A binder at this site on a Terrabacteria-group methylated-DNA--protein-cysteine methyltransferase had to grip a surface rich in glycine, alanine and aspartate. Small residues offer little to pack against and leave backbone exposed, while carboxylates are costly to bury without a polar partner. Interspersed with these were the nonpolar side chains of a loop and neighbouring helices.

Target sequence: MDYLATIDSPVGSVTVASDGEAIVGLWLEGQKHFEATLEAAEDHPDLPVLVEARAWLERYFAGDDPGALPPVNPRGTAFQQRVWALLAEIPYGQLTTYGWIARRIEEQTGTRTSARAVGSAVGRNPISIILPCHRVVGSTGSLTGYAGGLDKKIALLGIEGIDVDALSMPKKDVAL

Starting nanobody (VHH): EVQLVESGGGLVQAGGSLRLSCVASGITISNHIMAWYRQPPGNERDWVATIFNDSPLYADSVKGRFTVSRDNAKNTLYLQMNSLEPEDTATYYCWDITKHIWGQGTLVTVSS

In silico complex, binder last:
């Protein structure tokens, strides 16, 4: 049984899901793979971990560094979970690349890992914002795809104080 | 230098209307993601409305009463506030999210 809260945000309605103890999902309205990992669910906005996530998001959307993450438990393959764990390490207001993540996984596992495989896992991140997939760009600083759309990626980077004019714009929004 | 300057705040009776303006100088805001926030006395800043180019979003508490718009020729963001309630009393700020620039705020007081 999963538990839900819906939160207003400057980037649209946000749905947050918990298994009772940890966050298992966060989706922006209209994002690709919306609720893809969600189990049978009911509204429970007063659940303590969802109250914690709401407070974290309120600080984030006010343009402040929200501090320590709420507990997370994203559902996925072992490879996906490795990628998502590395997302959690990207500091507020900082960027990394798909290639850097691929290198880190190779160092951790000894298994060859492509930036394309990392991109696929990043695009399937079930906990948007809290696991900061929007902080991942292409090797030349390219604003590649985002499950919530390019406009929402730009908004999240702007909220964090990142100057998006220094980044390359894709010709069209591209899902990874 | 880059500035966002809000105006149009004041004292209004419940049920009344105000239009807030946010004039940008030193940048062009026509393609920026712009938002209105408000800070009630003694509370945190709350999101009010966002405009993504031509697509507005609103907090549930203001839907149907407030309208955000942009006049590119005047480089100005607007917030039309109708059917004002005492709960709308706050300092209203505009925020250029794309550039991470806040205005200084304009006070709106709604009396019963």
């Amino acid at each position: 049984m999963d538990y839900l809260a819906t939160i207003d945000s400057p980037v649209g309605s946000v749905t947050v899901a918990s298994d009772g103890e940890a966050i298992v999902g966060l989706w922006l309205e209209g994002q690709k793979h919306f609720e893809a990992t969600l189990e049978a669910a009911e509204d429970h906005p007063d659940l303590p971990v969802l109250v914690e996530a709401r407070a974290w998001l309120e600080r984030y959307f006010a343009g402040d560094d929200p501090g320590a993450l709420p507990p997370v438990n994203p559902r996925g393959t072992a490879f996906q979970q490795r990628v998502w764990a590395l997302l959690a390490e990207i500091p507020y207001g900082q960027l990394t690349t798909y290639g850097w993540i691929a290198r880190r996984i190779e160092e951790q596992t000894g298994t060859r890992t492509s930036a394309r495989a990392v991109g696929s896992a990043v695009g399937r991140n079930p906990i948007s914002i809290i696991l900061p997939c929007h902080r991942v760009v292409g090797s030349t600083g390219s604003l590649t795809g985002y499950a919530g759309g390019l406009d929402k990626k730009i908004a999240l980077l702007g909220i964090e104080g990142i100057d998006v004019d220094a980044l390359s714009m894709p010709k069209k929004d591209v899902a990874l | 230098e880059v500035q966002l300057v809000e105006s149009g705040g004041g004292l209004v009776q419940a049920g009344g209307s105000l239009r807030l303006s946010c004039v940008a100088s030193g940048i062009t805001i026509s393609n920026h993601i712009m938002a209105w926030y408000r800070q009630p006395p003694g509370n945190e800043r709350d999101w009010v409305a966002t405009i993504f180019n031509d697509s507005p979003l609103y907090a549930d508490s203001v839907k149907g009463r407030f309208t955000v718009s942009r006049d590119n020729a005047k480089n100005t963001l607007y917030l039309q506030m109708n059917s004002l309630e005492p709960e709308d009393t706050a300092t209203y700020y505009c925020w250029d999210i794309t550039k991470h620039i806040w205005g200084q705020g304009t006070l709106v007081t709604v009396s019963s």

All contacts and outcomes below were computed from predicted structures and their interfaces, not measured. Numbering is sequential along each chain and follows no antibody scheme.

In the starting model, the binder's framework W47 and CDR2 residues T50, F52 and L57 met the target loop from D8 to V11. Binder residues I33 in CDR1, F52, and W95, I97 and H100 in CDR3 lay along the target helix containing D151 to I159, while binder K99 paired with aspartates beyond it. Each variant was built on the best design so far, called the reference, and compared with it.

## Variant 1: I33Y

In CDR1, I33 rested against target I154 and A155. Tyrosine here was predicted to be neutral, and the reference stayed unchanged. Y33 kept target A155 and reached V11 and D151, and binder I97 picked up target P10. However, binder F52 lost target V11 and A155, and binder D60 lost its backbone hydrogen bond to target D8. Gains and losses seem to have cancelled.

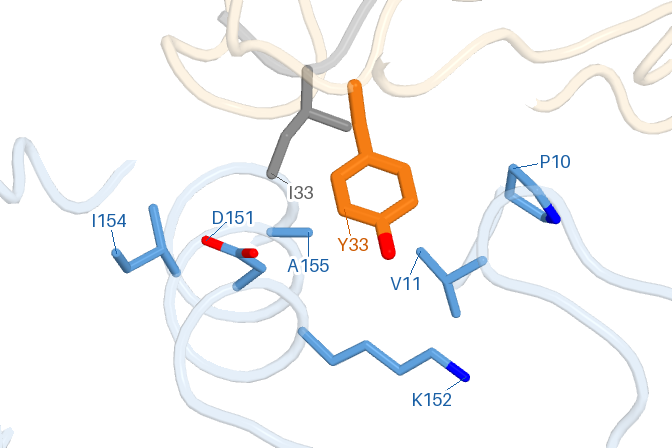
I33Y beside target V11, D151, I154 and A155, with the old side chain gray, the new one orange and target residues blue. These views use one predicted model apiece and draw its polar contacts as dashes; only those that persist from model to model count as bonds in the text.

## Variant 2: L57Y and T98N

L57 in CDR2 packed against target V11, while T98 in CDR3 only grazed target I154, G158, I162 and V164. The pair was predicted to be strongly deleterious. The variant could not be placed reliably on the target, so this comparison did not reveal which mutation was responsible.

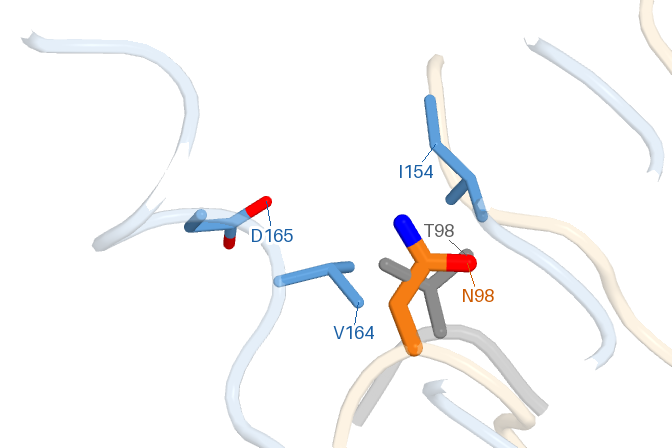
T98N near target I154, V164 and D165.

## Variant 3: L57Y

Here only the leucine contacting target V11 was replaced. This was expected to reduce affinity sharply, and again no dependable binding mode emerged. L57Y was therefore enough to account for the preceding loss. A long, rigid phenol may fit poorly where a branched aliphatic side chain met the loop.

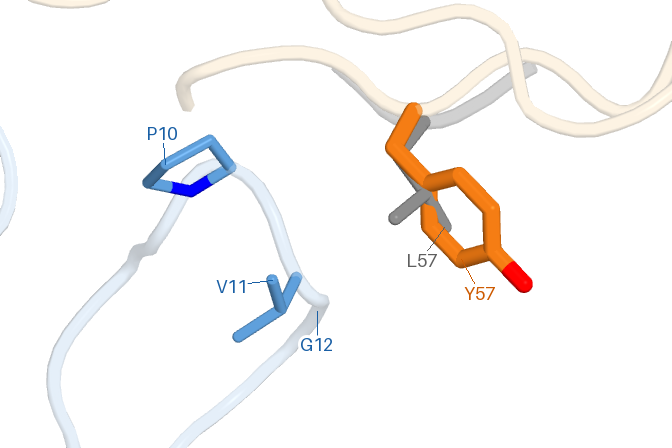
L57Y beside target P10, V11 and G12.

## Variant 4: I33Y and S55Y

The mutation of I33, which touched target I154 and A155, was combined with one at S55, a CDR2 residue with no consistent target contact. The variant was predicted to bind more tightly and became the reference, carrying both tyrosines forward.

Y33 lay against target D151 and A155, while Y55 found no steady partner. Binder F52 lost target V11 and A155, and binder I97 lost target G158. Since I33Y alone had been neutral, the gain apparently required S55Y, perhaps through an effect on CDR2 conformation. The contacts did not explain it.

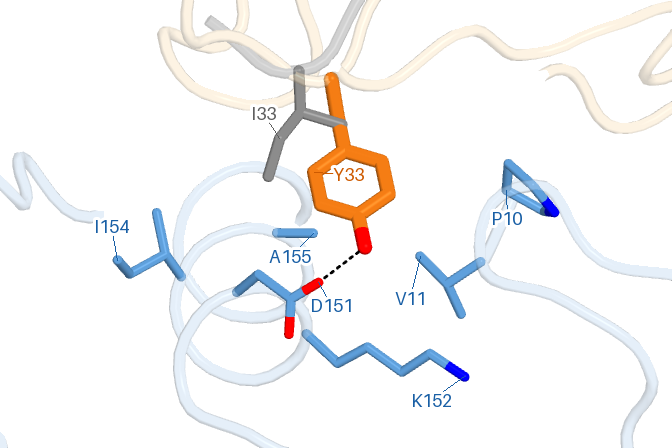
I33Y among target P10, V11, D151 and A155.

## Variant 5: L57Y

In the new reference, L57 still leaned on target V11. Tyrosine was again predicted to destabilize the complex severely. Y57 contacted target G12 instead, while binder K63 gained a salt bridge to target D8 and binder H100 packed against target G158. These additions apparently could not offset trading a hydrophobic valine partner for a glycine.

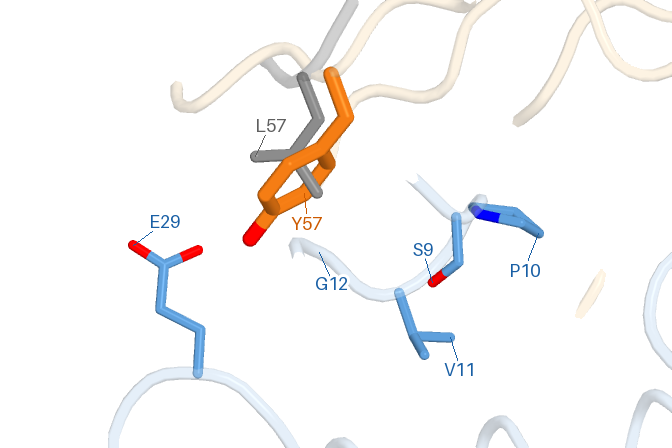
L57Y with target S9 to G12 and E29.

## Variant 6: T50Q and H100V

T50 packed against target P10 and hydrogen-bonded to its backbone. H100 lay on target G63 and G161 and hydrogen-bonded to the backbone of G158 and I159. Replacing both gave a large predicted loss.

The nanobody adopted a different pose, with V100 on target A166 and L167 and Q50 just brushing target T97 and W100. Valine has no side-chain hydrogen-bond donor, and glutamine holds its polar group farther out than threonine, so either mutation could have released an anchor.

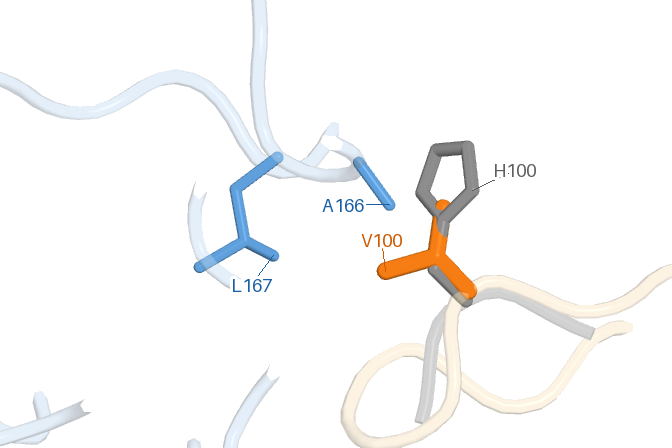
H100V near target A166 and L167, with the old binder superimposed on the new pose.

## Variant 7: Y33H and F52W

Y33 and F52 both contacted target D151, and Y33 also touched target A155. Exchanging these rings was expected to reduce affinity greatly. No trustworthy pose was obtained. Shrinking one ring while enlarging the other may have spoiled their shared fit on the helix, but the two effects could not be separated.

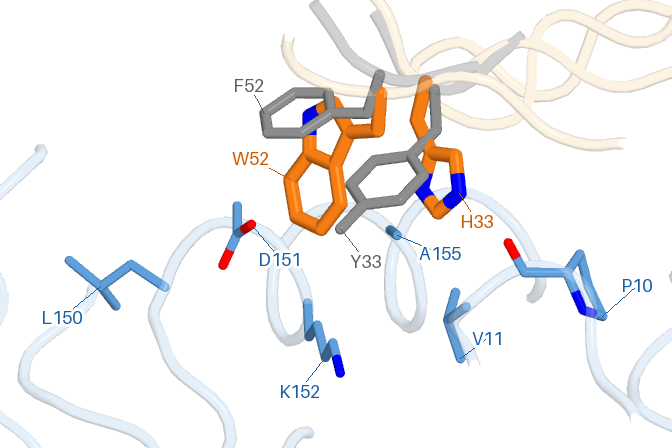
Y33H and F52W overlaid on the reference pose, near target V11, D151 and A155.

## Variant 8: Y33M

Methionine replaced the tyrosine lying on target D151 and A155. The variant was predicted to bind far more weakly, and its placement was uncertain. Isoleucine and tyrosine had both been accommodated here, so hydrophobicity alone seemed insufficient. A flexible, unbranched chain may lack the defined shape that those two provided.

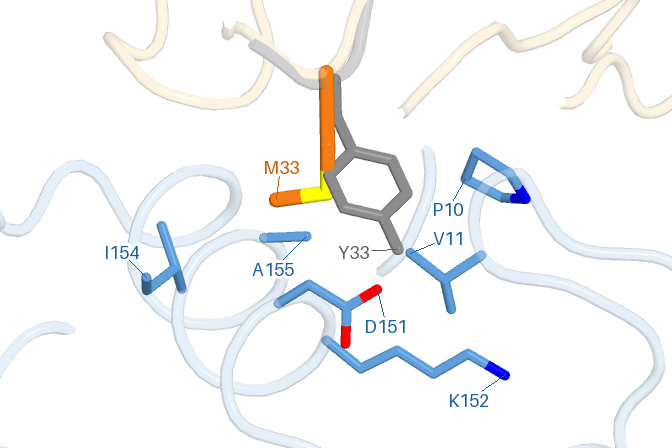
Y33M overlaid on the reference pose, beside target D151, I154 and A155.

## Variant 9: L57F

The leucine against target V11 was changed to phenylalanine, which has tyrosine's ring without its hydroxyl. A large predicted loss followed, with no well-defined complex. Taken with L57Y, this suggested that the bulky, flat ring itself was the difficulty.

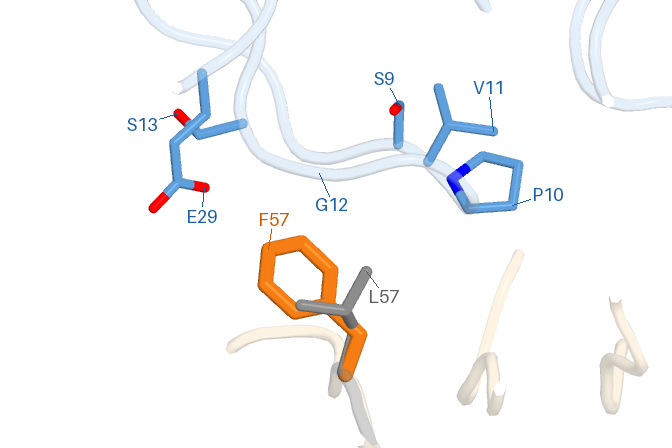
L57F overlaid on the reference pose, with target S9 to S13 and E29.

## Variant 10: Y33W and T98V

Y33 packed against target D151 and A155, whereas T98 only skimmed target I154, G158 and V164. Together the mutations were predicted to be highly deleterious. The model gave no reliable contacts. An indole may be too broad for position 33, and valine removes a hydroxyl at 98, but neither mutation was isolated.

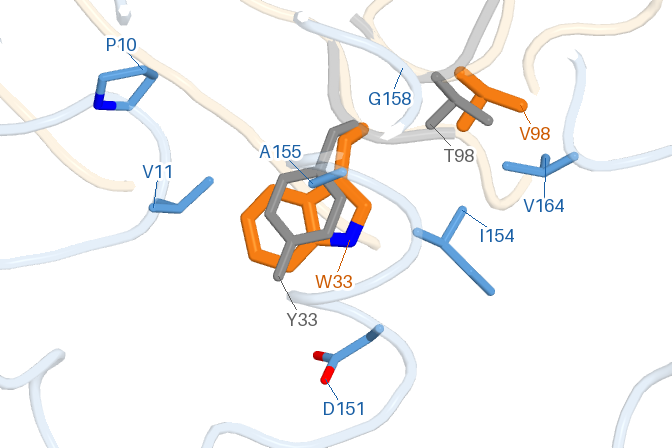
Y33W and T98V overlaid on the reference pose, near target D151, I154, A155 and G158.

## Variant 11: F52L

The ring of F52 in CDR2 rested on target D151. Leucine was expected to reduce affinity substantially. L52 made no persistent contact with the target, probably because the shorter side chain could not span the distance to the helix.

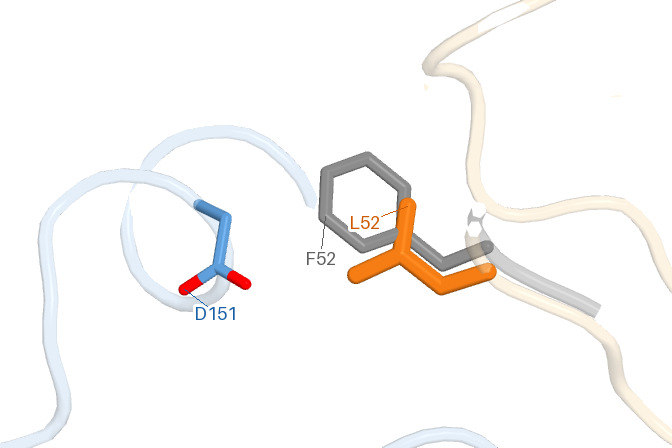
F52L beside target D151.

## Variant 12: F52Y and H100Y

F52 touched target D151, and H100 sat against target G63 and G161 while hydrogen-bonding to the backbone of G158 and I159. Tyrosines at both positions were predicted to destabilize the complex markedly. No convincing pose remained. A phenol probably cannot reproduce histidine's hydrogen-bond geometry, though the added hydroxyl at 52 could also have contributed.

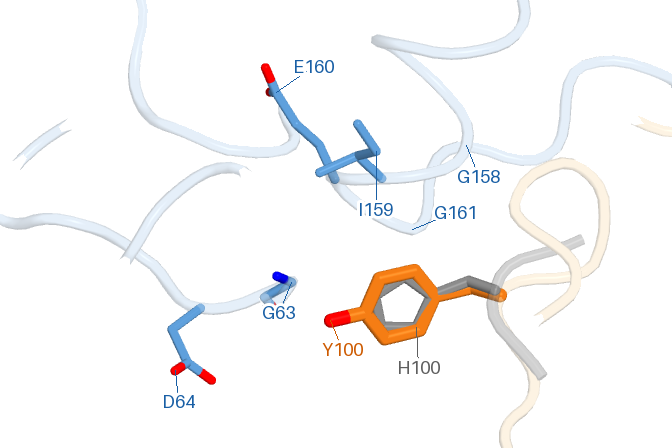
H100Y overlaid on the reference pose, among target G63, G158, I159 and G161.

## Variant 13: L57M and K99N

L57 contacted target V11, and K99 in CDR3 formed salt bridges with target D163 and D165. The double mutant was predicted to bind much more weakly. M57 still reached target V11, but N99 made only a glancing contact with target D165. Loss of the charge pairing was the likelier cause, although a cost from methionine could not be excluded.

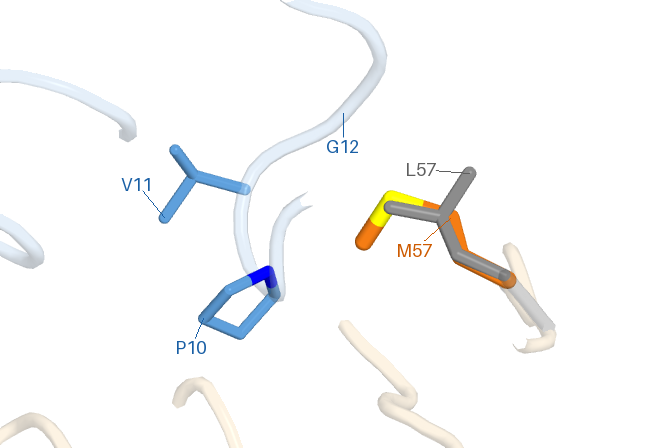
L57M next to target P10, V11 and G12.

## Variant 14: W95Y and H100Q

Both CDR3 residues bridged two target segments. W95 covered target A62, G63 and I159, while H100 touched target G63 and G161 and bonded to the backbone of G158 and I159. The outcome was a large predicted loss, and the binding mode was unresolved. A smaller ring at 95, a flexible amide at 100, or both may have weakened the bridge.

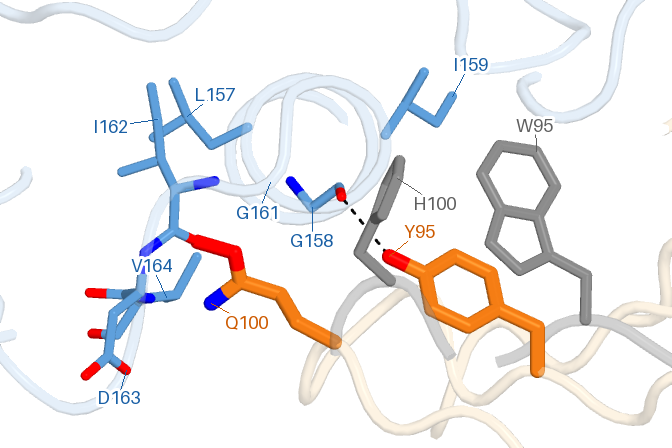
H100Q and W95Y near target G158, I159, G161 and D163.

## Variant 15: T50N

T50 both packed against target P10 and hydrogen-bonded to its backbone. Asparagine was predicted to be strongly deleterious, and no secure pose was found. An amide can donate a hydrogen bond but lacks threonine's compact pairing of hydroxyl and methyl. That pairing may be what suited the proline, consistent with the variant containing T50Q.

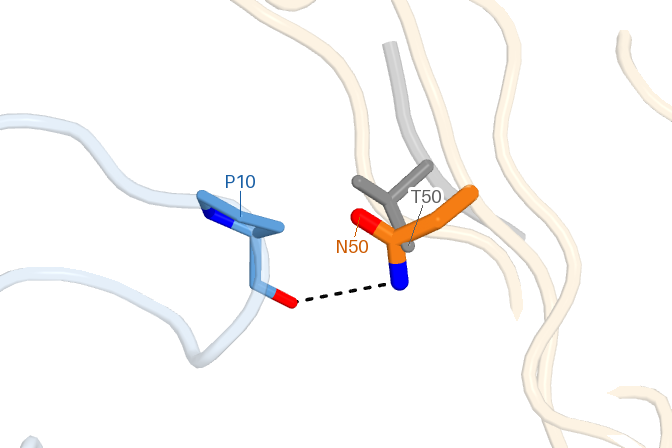
T50N beside target P10.

## Variant 16: T98N

T98 lay at the edge of the interface, in light contact with target I154, G158 and V164. Asparagine was expected to enhance affinity, and this variant became the reference.

N98 also touched the target only lightly, at I154, A155, G158 and I162. No new hydrogen bond explained the gain, although asparagine readily adopts turn conformations and may have suited the CDR3 loop. In variant 2, any benefit of this mutation could have been hidden by L57Y.

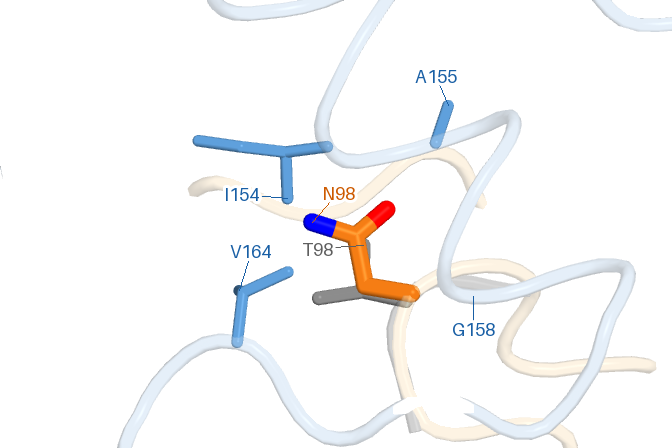
T98N with target I154, A155, G158 and V164.

## Variant 17: I97L and N98P

I97 nestled between target P10, A155 and I159, and N98 brushed the end of the target helix. The pair was predicted to destabilize the complex greatly. No pose could be assigned with confidence. Proline restricts the backbone and removes its NH, while leucine moves the side-chain branch outward, so either might have disturbed CDR3 packing.

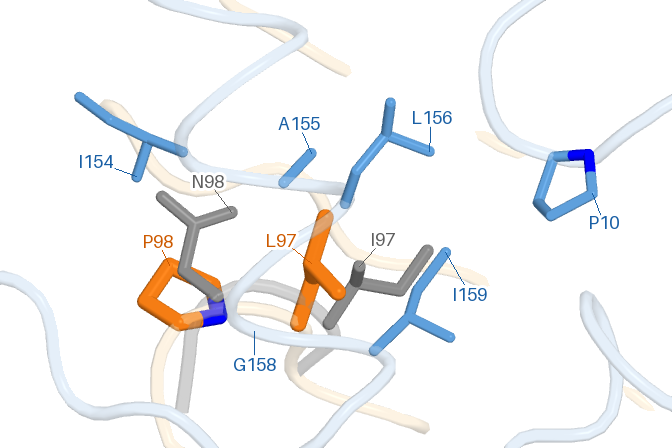
I97L and N98P overlaid on the reference pose, near target P10, A155, G158 and I159.

## Variant 18: Y33R and N98T

Y33 now contacted target V11, D151 and A155, while N98 grazed target I154, A155, G158 and I162. Introducing arginine and restoring threonine gave a large predicted loss, with no reliable placement. N98T undid the earlier gain, but the size of the drop suggested that Y33R also hurt. Possible charge pairing with target D151 apparently did not replace the packing of the ring.

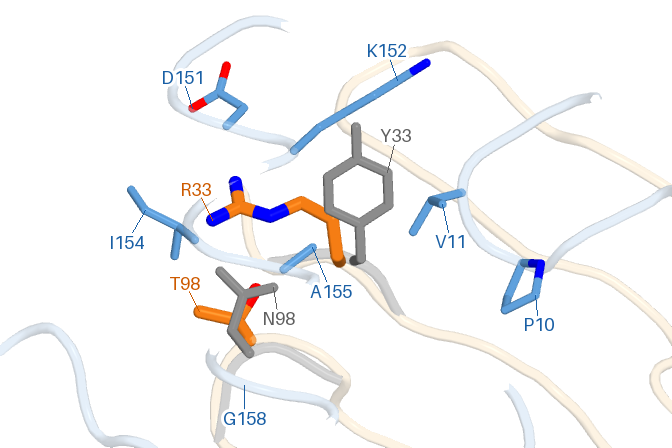
Y33R and N98T overlaid on the reference pose, near target V11, D151, A155 and G158.

## The final design and what the predictions favored

The best design was variant 16, which carried I33Y, S55Y and T98N. It was predicted to bind far more tightly than the starting nanobody, and its interface was modelled with confidence.

Final sequence: EVQLVESGGGLVQAGGSLRLSCVASGITISNHYMAWYRQPPGNERDWVATIFNDYPLYADSVKGRFTVSRDNAKNTLYLQMNSLEPEDTATYYCWDINKHIWGQGTLVTVSS

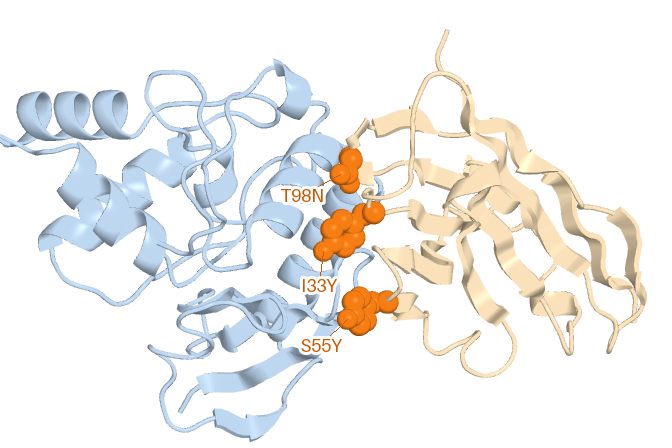
The final complex, with the target pale blue, the binder pale orange and side chains that differ from the start as orange spheres.

Against the target's D8 to V11 loop, the predictions favored a close fit, with threonine at binder position 50 for target P10 and leucine at 57 for target V11. Along the target helix, they favored phenylalanine at binder position 52 to reach target D151. Binder position 33 accommodated tyrosine or isoleucine against target A155.

In CDR3, the favored arrangement kept hydrophobic W95 and I97 on target I159, H100 bonded to the target backbone, and positively charged K99 paired with target D163 and D165. These binder positions were mutated only in pairs, so their individual weights remained uncertain. The framework also contributed but was never varied: W47 covered target D8 to P10, and binder Y37 and R45 hydrogen-bonded to the backbone of target F61 and A62, respectively.

Single mutations argued against aromatic rings at binder position 57, leucine at 52, asparagine at 50 and methionine at 33. Histidine, tryptophan and arginine at 33 were disfavored in combination with other mutations. Overall, the predictions favored preserving the central packing, backbone hydrogen bonds and salt bridges, with gains coming at the margins from tyrosine at 55, alongside Y33, and asparagine at 98.